The target is UPF0235 protein EDD80_10818, from bacteria.

Target sequence: MIQPHAEGVILFLHIQPGASTTEVAGLYGDSLKIRVHAPPVDGKANKALLDFLTKLFDVPRSRVQLLKGETGRKKSVLIRGISLPAAKAVLPEK

Starting nanobody binder, numbered sequentially along the chain: EVQLVESGGGLVQPGGSLRLSCAASDYTASIFRMGWYRQAPGKGREFVAAISRNDTTYYADSVKGRFTISRDNSKNTVYLQMNSLRAEDTAVYYCAALRVFRGFKRYWGQGTQVTVSS

Backbone model:
Amino acid sequence: MIQPHAEGVILFLHIQPGASTTEVAGLYGDSLKIRVHAPPVDGKANKALLDFLTKLFDVPRSRVQLLKGETGRKKSVLIRGISLPAAKAVLPEK
Amino acid sequence: EVQLVESGGGLVQPGGSLRLSCAASDYTASIFRMGWYRQAPGKGREFVAAISRNDTTYYADSVKGRFTISRDNSKNTVYLQMNSLRAEDTAVYYCAALRVFRGFKRYWGQGTQVTVSS
Repeated sequence: MIQPHAEGVILFLHIQPGASTTEVAGLYGDSLKIRVHAPPVDGKANKALLDFLTKLFDVPRSRVQLLKGETGRKKSVLIRGISLPAAKAVLPEK
Repeated sequence: EVQLVESGGGLVQPGGSLRLSCAASDYTASIFRMGWYRQAPGKGREFVAAISRNDTTYYADSVKGRFTISRDNSKNTVYLQMNSLRAEDTAVYYCAALRVFRGFKRYWGQGTQVTVSS
């Protein structure tokens, strides 16, 4: 799930920590499912997630901001400076 | 390993056309998401166009209506038809392939120069 935003796009994510690699795992309901290679300790999964998203969308780290879900599996993330078509081009298709 | 080789760049006058080609490793164009990005001197790399495995196309607003992405799976090649070229289209154009299975990976070609100048 992805929505346009005045500054870029908002992603709605379901994260699964403790994975062997960080990867897009498909769709989960209305969310994008991401497996995260990080322990569920002291925000390490959040850092690993945000670092992964910079590579996925090819944007600087400063343009990636966690909006909601700091302590849960459901998260929303703002990616600034990317258009909806550019973001959809790298996401899995339903 | 995925290999991507761009061709078709060159010098063209404003209003002209060029057709870029991206020859890909075996089966890459049919099973990967393919796209074009560009980078002008002193600027970051910017999205131009992409085509998904099911032929859904995406375009940056700045090129929509002027550029067309397509592919020929029998030749394992992706094309970018660029019409009505402008000076601001001057950049190095990169082909990209995106692997989504068993981890994310983006592969880049070496780039081909497009210069729009009188």

All structures and outcomes here are computed predictions rather than laboratory measurements.

Problem: How does the starting binder respond to Arg33Leu in CDR1 together with Leu98Phe in CDR3?

Solution: Predicted binding is far weaker, and the start remains the incumbent, the best design so far. Originally, Arg33 hydrogen-bonds to the target backbone at Ala89 and Leu91, while Leu98 rests against target Val90. Leucine cannot donate those side-chain bonds, but the variant cannot be placed reliably on the target, so either edit could be responsible.

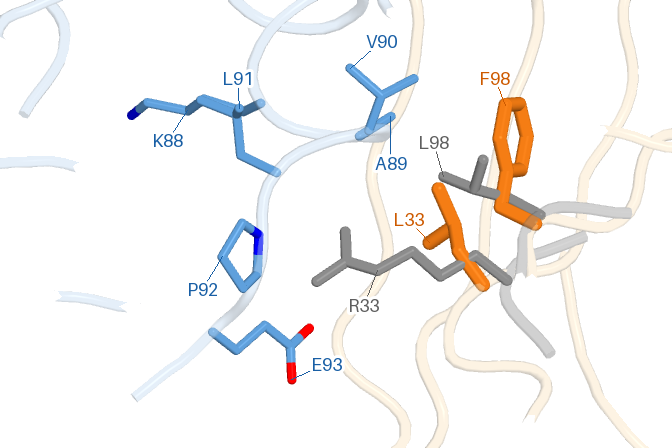
Arg33Leu and Leu98Phe beside target Lys88 to Glu93, with old side chains gray, new ones orange and target residues blue. Each close-up shows one of several predicted models, with close polar atoms joined by dashes; some don't hold up in repeat predictions, and the text doesn't count them.

Problem: What does Ser52Gln do in the binder's CDR2?

Solution: Predicted affinity is essentially unchanged, and the incumbent stays. Serine hydrogen-bonds to target Glu93. The longer glutamine lies against Glu93 and bonds to the target's Ala89 backbone, while binder Arg33 loses its own bond there. The exchange seems to cancel out.

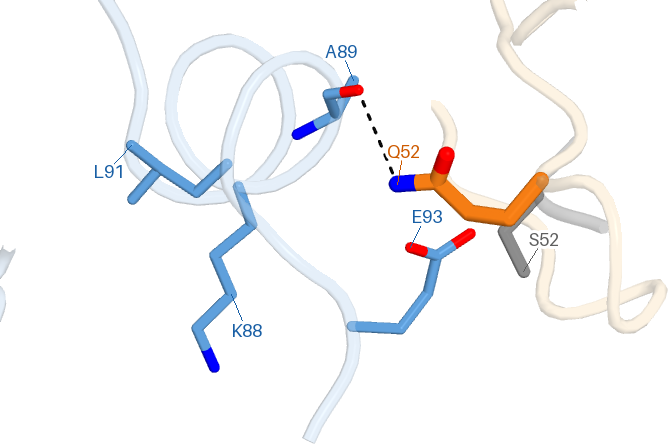
Ser52Gln with target Lys88, Ala89, Leu91 and Glu93.

Problem: What happens when the binder takes Arg33Tyr and Ser52Gly together?

Solution: The pair is computed to be unfavorable and is dropped. Tyrosine only grazes the target stretch whose backbone arginine bonds to, and glycine has no hydroxyl for target Glu93. Binder Gly103 also loses its backbone bond to target Glu23. The missing hydrogen bonds plausibly explain the decline.

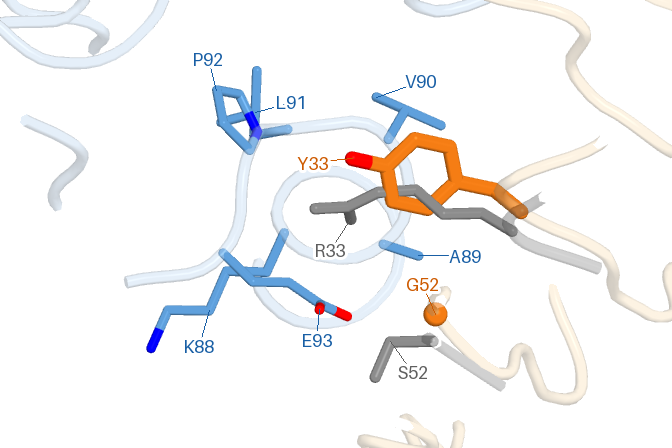
Arg33Tyr and Ser52Gly near target Ala89, Leu91, Pro92 and Glu93.

Problem: How do Leu98Ile and Gly103Pro, both in CDR3, affect the binder?

Solution: Predicted affinity increases, and this variant becomes the incumbent. Isoleucine keeps leucine's contact with target Val90. Proline gives up glycine's backbone bond to target Glu23, while binder Val100 gains packing against target Pro92. Both new residues restrict backbone motion and may steady the loop, though neither can be credited alone.

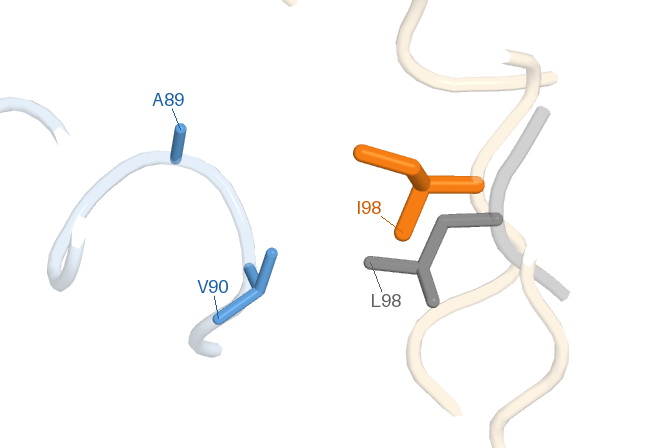
Leu98Ile beside target Ala89 and Val90.

Problem: What does Arg33Ala do on its own in CDR1?

Solution: The variant is predicted to bind more weakly and is discarded. In the incumbent, Arg33 bonds to the target backbone at Lys88, Ala89 and Leu91 and lies against Ala89 and Glu93. Alanine hardly reaches Ala89, and binder Val100 and Phe101 lose packing too. Arginine probably suits this spot because a helix ends here, exposing carbonyl oxygens to its guanidinium group.

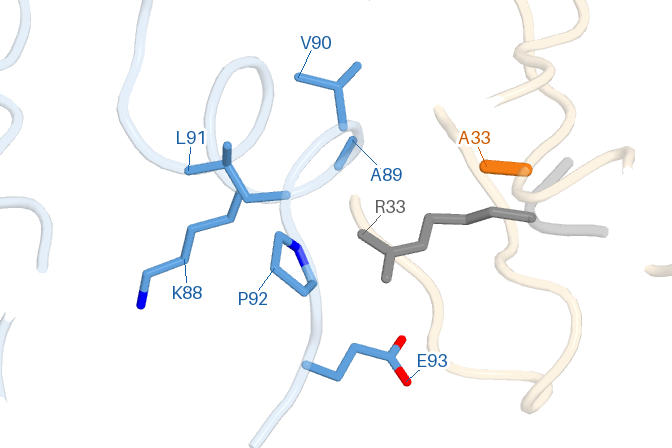
Arg33Ala facing target Lys88 to Glu93.

Problem: What follows from Tyr58Ile in the binder's CDR2?

Solution: Predicted binding is stronger, so Ile58 is carried forward. Tyrosine touches target Pro85, Lys88 and Ala89 and hydrogen-bonds to Glu93, whereas isoleucine keeps only Pro85 and Lys88. Binder Phe104 takes over target Val90 from Ile98, and framework Arg45 loses its salt bridge to target Asp58. These contacts do not explain the gain, though a compact aliphatic group may fit the helix surface better.

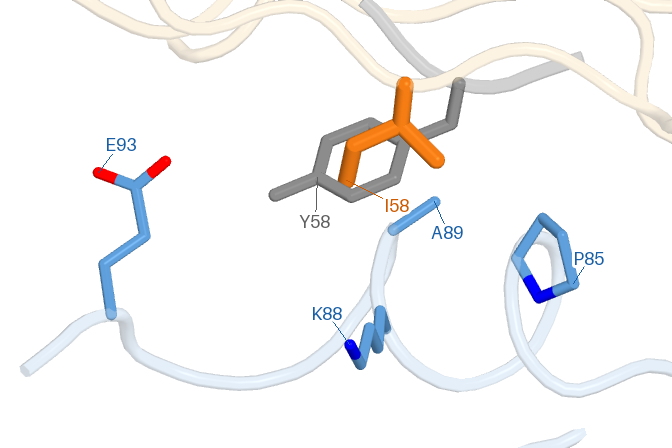
Tyr58Ile with target Pro85, Lys88, Ala89 and Glu93.

Problem: How does the binder fare with Ile58Pro in CDR2 and Val100Phe in CDR3?

Solution: Predicted affinity decreases sharply, and the incumbent holds. Proline retains target Pro85 but loses Lys88, while phenylalanine touches the same target residues as valine: Val90, Leu91 and Pro92. The salt bridge from binder Arg45 returns, to no avail. Proline may distort its strand, or the aromatic ring may be too bulky.

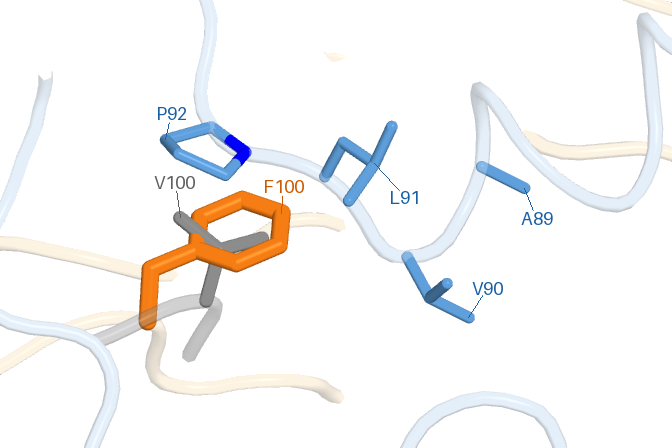
Val100Phe against target Ala89, Val90, Leu91 and Pro92.

Problem: What is the effect of Arg33Phe alone in CDR1?

Solution: The edit is computed to be strongly unfavorable and is rejected. The incumbent's arginine combines its backbone bonds with a salt bridge to target Glu93, and a phenyl ring can supply neither. No trustworthy binding arrangement emerges, which suggests that bulk cannot replace polar chemistry here.

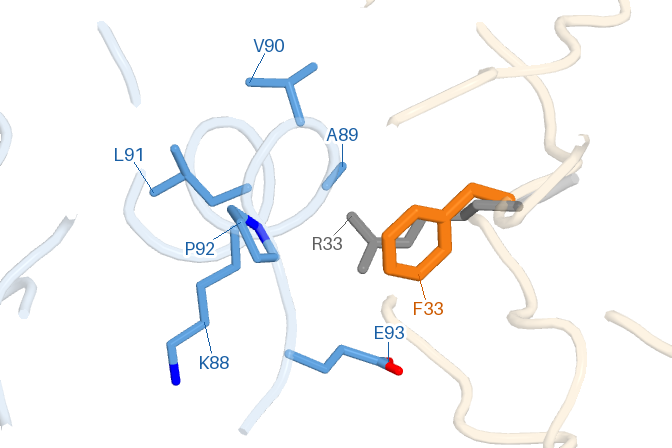
Arg33Phe laid onto the earlier design's pose, near target Lys88 to Glu93.

Problem: Where does Val100Leu in CDR3 leave the binder?

Solution: This variant is predicted to bind more tightly and becomes the incumbent. Leucine keeps only target Pro92 from valine's contacts, but its neighbors rearrange. Binder Phe32 replaces Phe101 against Pro92, Ile98 regains target Val90 from Phe104, and Asn54 gains a hydrogen bond to target Glu93. The benefit may come from this resettling around the target's tail.

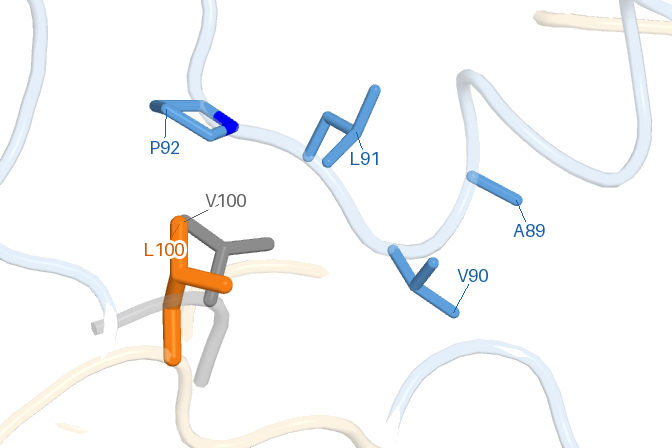
Val100Leu beside target Ala89, Val90, Leu91 and Pro92.

Problem: What does Ile58Tyr, a return to the starting CDR2 residue, do in this setting?

Solution: Predicted binding is weaker, so isoleucine stays. Tyrosine trades target Pro85 for Ala89 and bonds to Glu93, while binder Asn54 loses its bond to that glutamate. Isoleucine comes out ahead in both backgrounds, so the extra hydroxyl apparently does not pay for the larger ring.

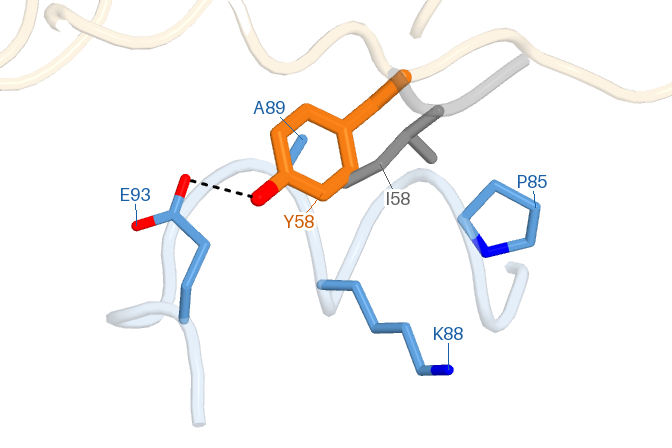
Ile58Tyr with target Pro85, Lys88, Ala89 and Glu93.

Problem: How does the binder respond to Ser52Lys in CDR2 with Phe101Trp in CDR3?

Solution: The variant is far inferior by the score and is set aside. Lysine lies against target Glu93 without serine's hydrogen bond or a salt bridge, despite its positive charge. Tryptophan leaves phenylalanine's place on target Val24 and Ala25 for Glu23. Binder Phe32, Asn54 and Ile98 all lose contacts, suggesting that one or both larger side chains unsettle the fit.

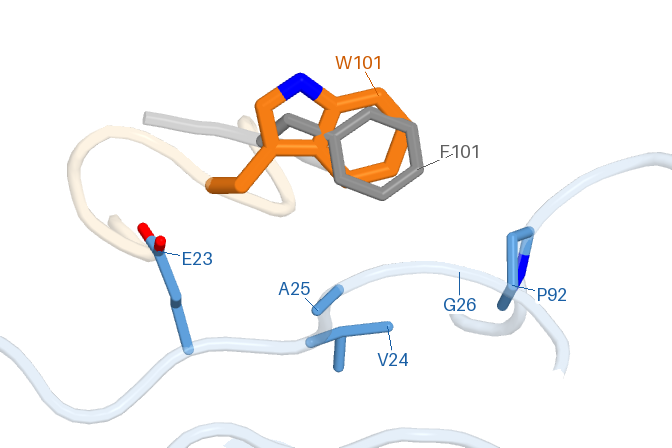
Phe101Trp near target Glu23, Val24, Ala25, Gly26 and Pro92.

Problem: What comes of pairing Phe101Ile and Phe104Tyr in the binder's CDR3?

Solution: Predicted affinity decreases steeply, and both phenylalanines stay. Ile101 only brushes target Val24, where the ring covers Val24 and Ala25. Tyr104 keeps the contact with target Leu56 but brings a hydroxyl to a largely nonpolar patch. Lost packing, a poorly accommodated polar group, or both could be the cause.

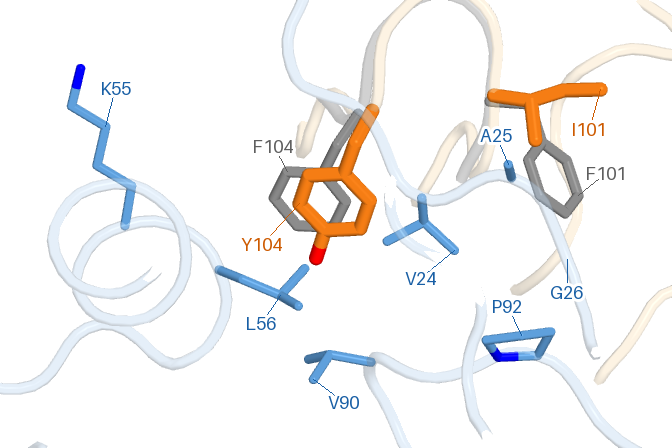
Phe101Ile and Phe104Tyr with target Val24, Ala25, Lys55 and Leu56.

Problem: What happens with Phe32Tyr in CDR1 and Thr56Phe in CDR2?

Solution: The pair is computed to be favorable, and both edits enter the incumbent. Tyr32 preserves the ring's packing on target Pro92 and Glu93 and adds a hydrogen bond to the Glu93 backbone. Phe56 exchanges threonine's bond to Glu93 for packing against it. Together they may enclose the target's tail more snugly, though their separate shares are unknown.

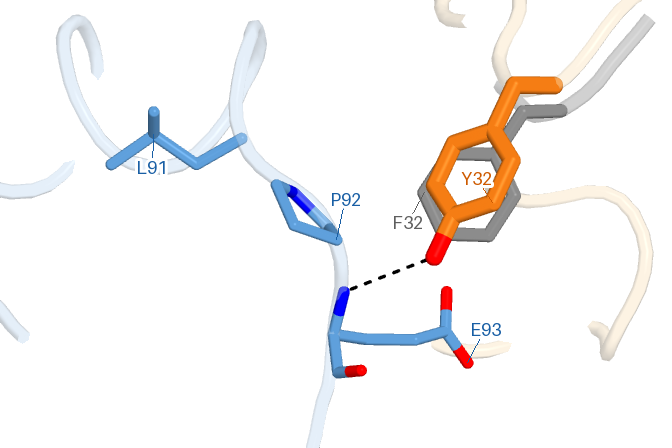
Phe32Tyr beside target Leu91, Pro92 and Glu93.

Problem: How does the binder fare with Tyr32Gln and Ser52Gly?

Solution: Predicted binding is much weaker, and neither edit is kept. Glutamine makes no lasting contact, forfeiting tyrosine's hold on target Pro92 and Glu93, and glycine again removes serine's bond to Glu93. Binder Ile58, Leu100 and Arg106 also lose contacts, so loosening at the tail may spread across the interface.

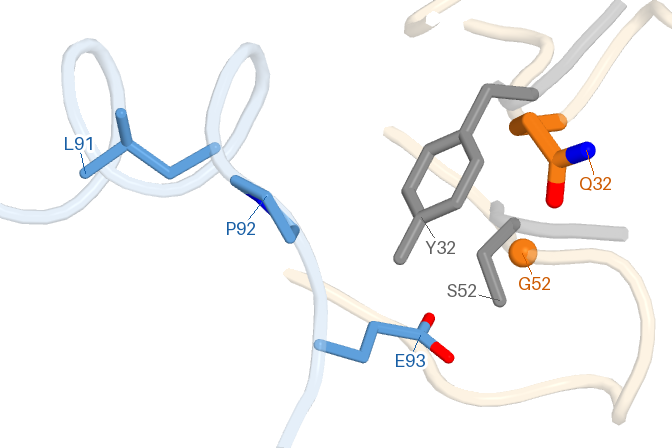
Tyr32Gln and Ser52Gly near target Leu91, Pro92 and Glu93.

Problem: What do Tyr32Met in CDR1 and Ile58Glu in CDR2 do together?

Solution: The variant is predicted to bind far more weakly and is dropped. Flexible methionine fails to settle where tyrosine meets target Pro92 and Glu93. Glutamate touches target Lys88 without forming a salt bridge and gives up isoleucine's contacts with Pro85 and Ala89. Binder Arg33 also loses its bond to the Lys88 backbone. Either edit could be costly, since both shed nonpolar packing.

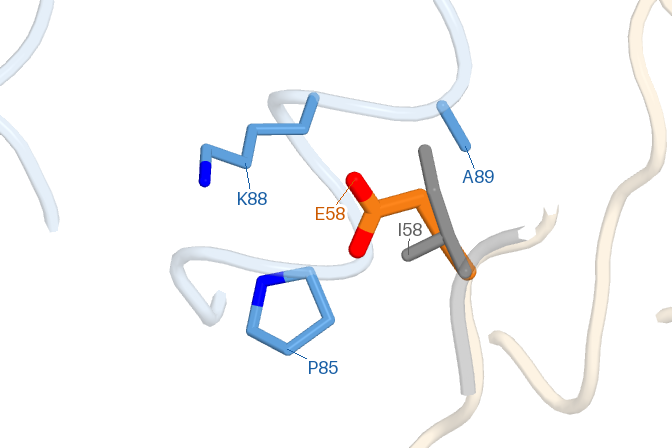
Ile58Glu with target Pro85, Lys88 and Ala89.

Problem: What does Ile58Leu do in the binder's CDR2?

Solution: Predicted affinity is about level, and the incumbent is retained. Leucine keeps target Lys88 and Ala89 but misses Pro85. An aliphatic side chain of this size seems to matter more than its exact branching.

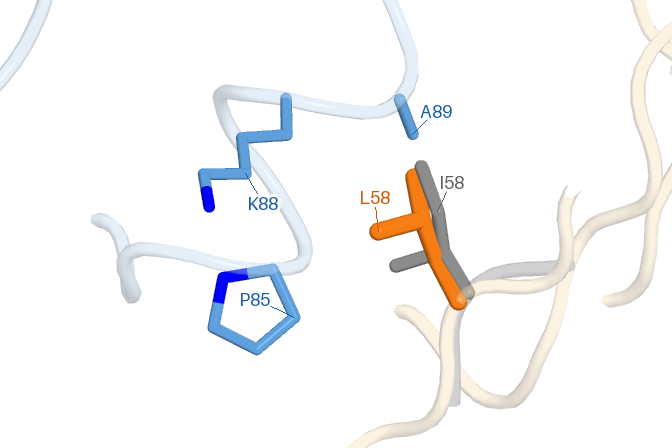
Ile58Leu with target Pro85, Lys88 and Ala89.

Problem: What follows from Arg33Val in CDR1 with Phe56Lys in CDR2?

Solution: The combination is computed to be highly unfavorable and is rejected. Valine scarcely meets target Ala89 and loses arginine's backbone bonds and salt bridge. Lysine lies against target Glu93, as phenylalanine does, but supplies no replacement ion pair. Earlier single edits make the loss of Arg33 a likely cause, although Lys56 may contribute.

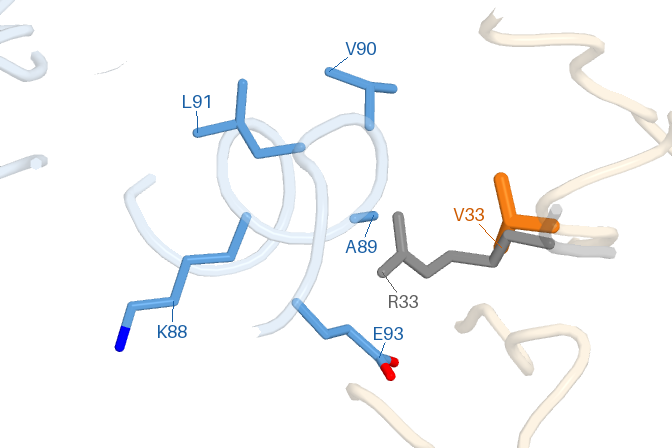
Arg33Val facing target Lys88, Ala89, Val90, Leu91 and Glu93.

Problem: How does the binder respond to Asn54Pro in CDR2 and Phe101Glu in CDR3?

Solution: Predicted affinity decreases, so the incumbent stands. Proline loses asparagine's bond to target Glu93, and charged glutamate only skims the nonpolar target Val24 on which phenylalanine rests. Binder Arg53 takes over the Glu93 salt bridge from Arg33, and Tyr32 loses its Pro92 packing and backbone bond. New packing on target Val90 apparently cannot compensate.

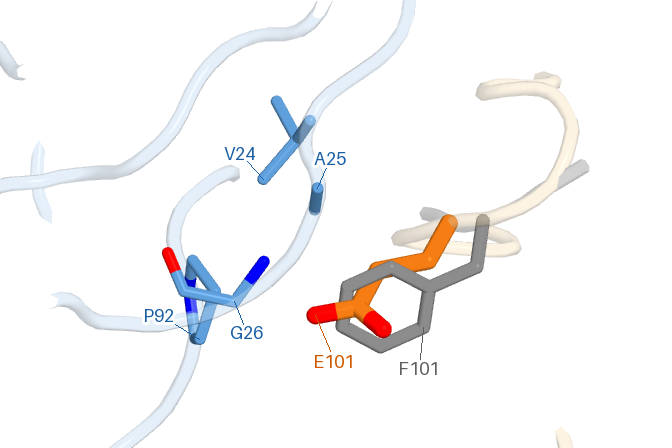
Phe101Glu near target Val24, Ala25, Gly26 and Pro92.

Problem: What is the effect of Tyr59Ala in the binder's CDR2?

Solution: Predicted binding is about the same, and the edit is not adopted. Both side chains have only marginal contact with target Pro85, so the ring probably contributes little to the interface.

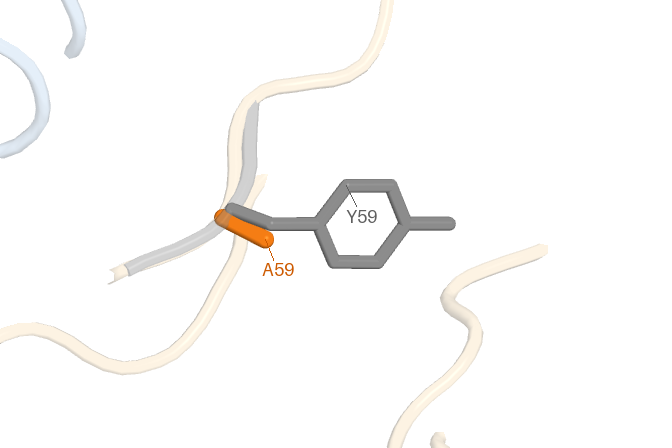
Tyr59Ala, with no target residue close enough to be drawn.

The best design overall carries Phe32Tyr, Thr56Phe, Tyr58Ile, Leu98Ile, Val100Leu and Gly103Pro. Its predicted binding is far stronger than the start's, and its interface is modelled with confidence.

Final binder sequence: EVQLVESGGGLVQPGGSLRLSCAASDYTASIYRMGWYRQAPGKGREFVAAISRNDFTIYADSVKGRFTISRDNSKNTVYLQMNSLRAEDTAVYYCAAIRLFRPFKRYWGQGTQVTVSS

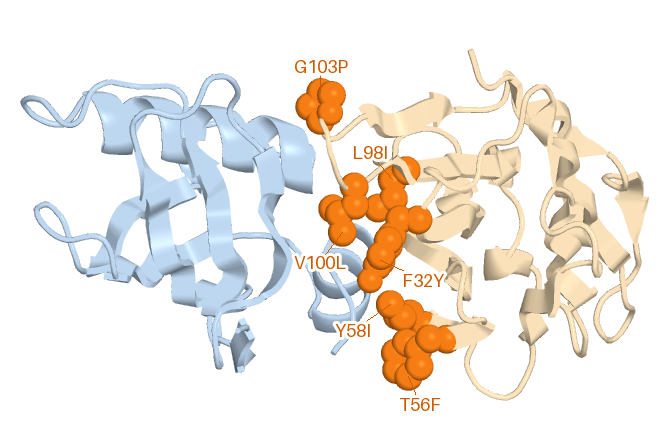
The whole final complex, with the target pale blue, the binder pale orange and side chains that differ from the start as orange spheres.

The predictions favor a binder that grips the target from Pro85 to Glu93. Binder Arg33 is central, bonding to the backbone of Lys88, Ala89 and Leu91 and pairing with Glu93. Around the target's Pro92 and Glu93, the preferred binder has tyrosine at 32, phenylalanine at 56 and hydrogen-bonding side chains at 52 and 54, although much of that evidence comes from paired edits.

Nonpolar packing supplies most of the rest. Binder position 58 favors isoleucine or leucine over tyrosine, joining framework Phe47 on the helix that bears target Ala89. In CDR3, Ile98 meets target Val90, Leu100 spans Val24, Leu91 and Pro92, and Phe101 covers Val24. Binder Phe104 rests on target Phe52, Lys55 and Leu56, with binder Arg106 bonding to the backbone nearby.

Above all, the predictions argue against replacing Arg33 with a small or hydrophobic residue. More tentatively, they disfavor removing the ring at binder position 32, changing the phenylalanines at 101 and 104, putting glycine at 52, or adding a charge simply because an opposite one lies close by.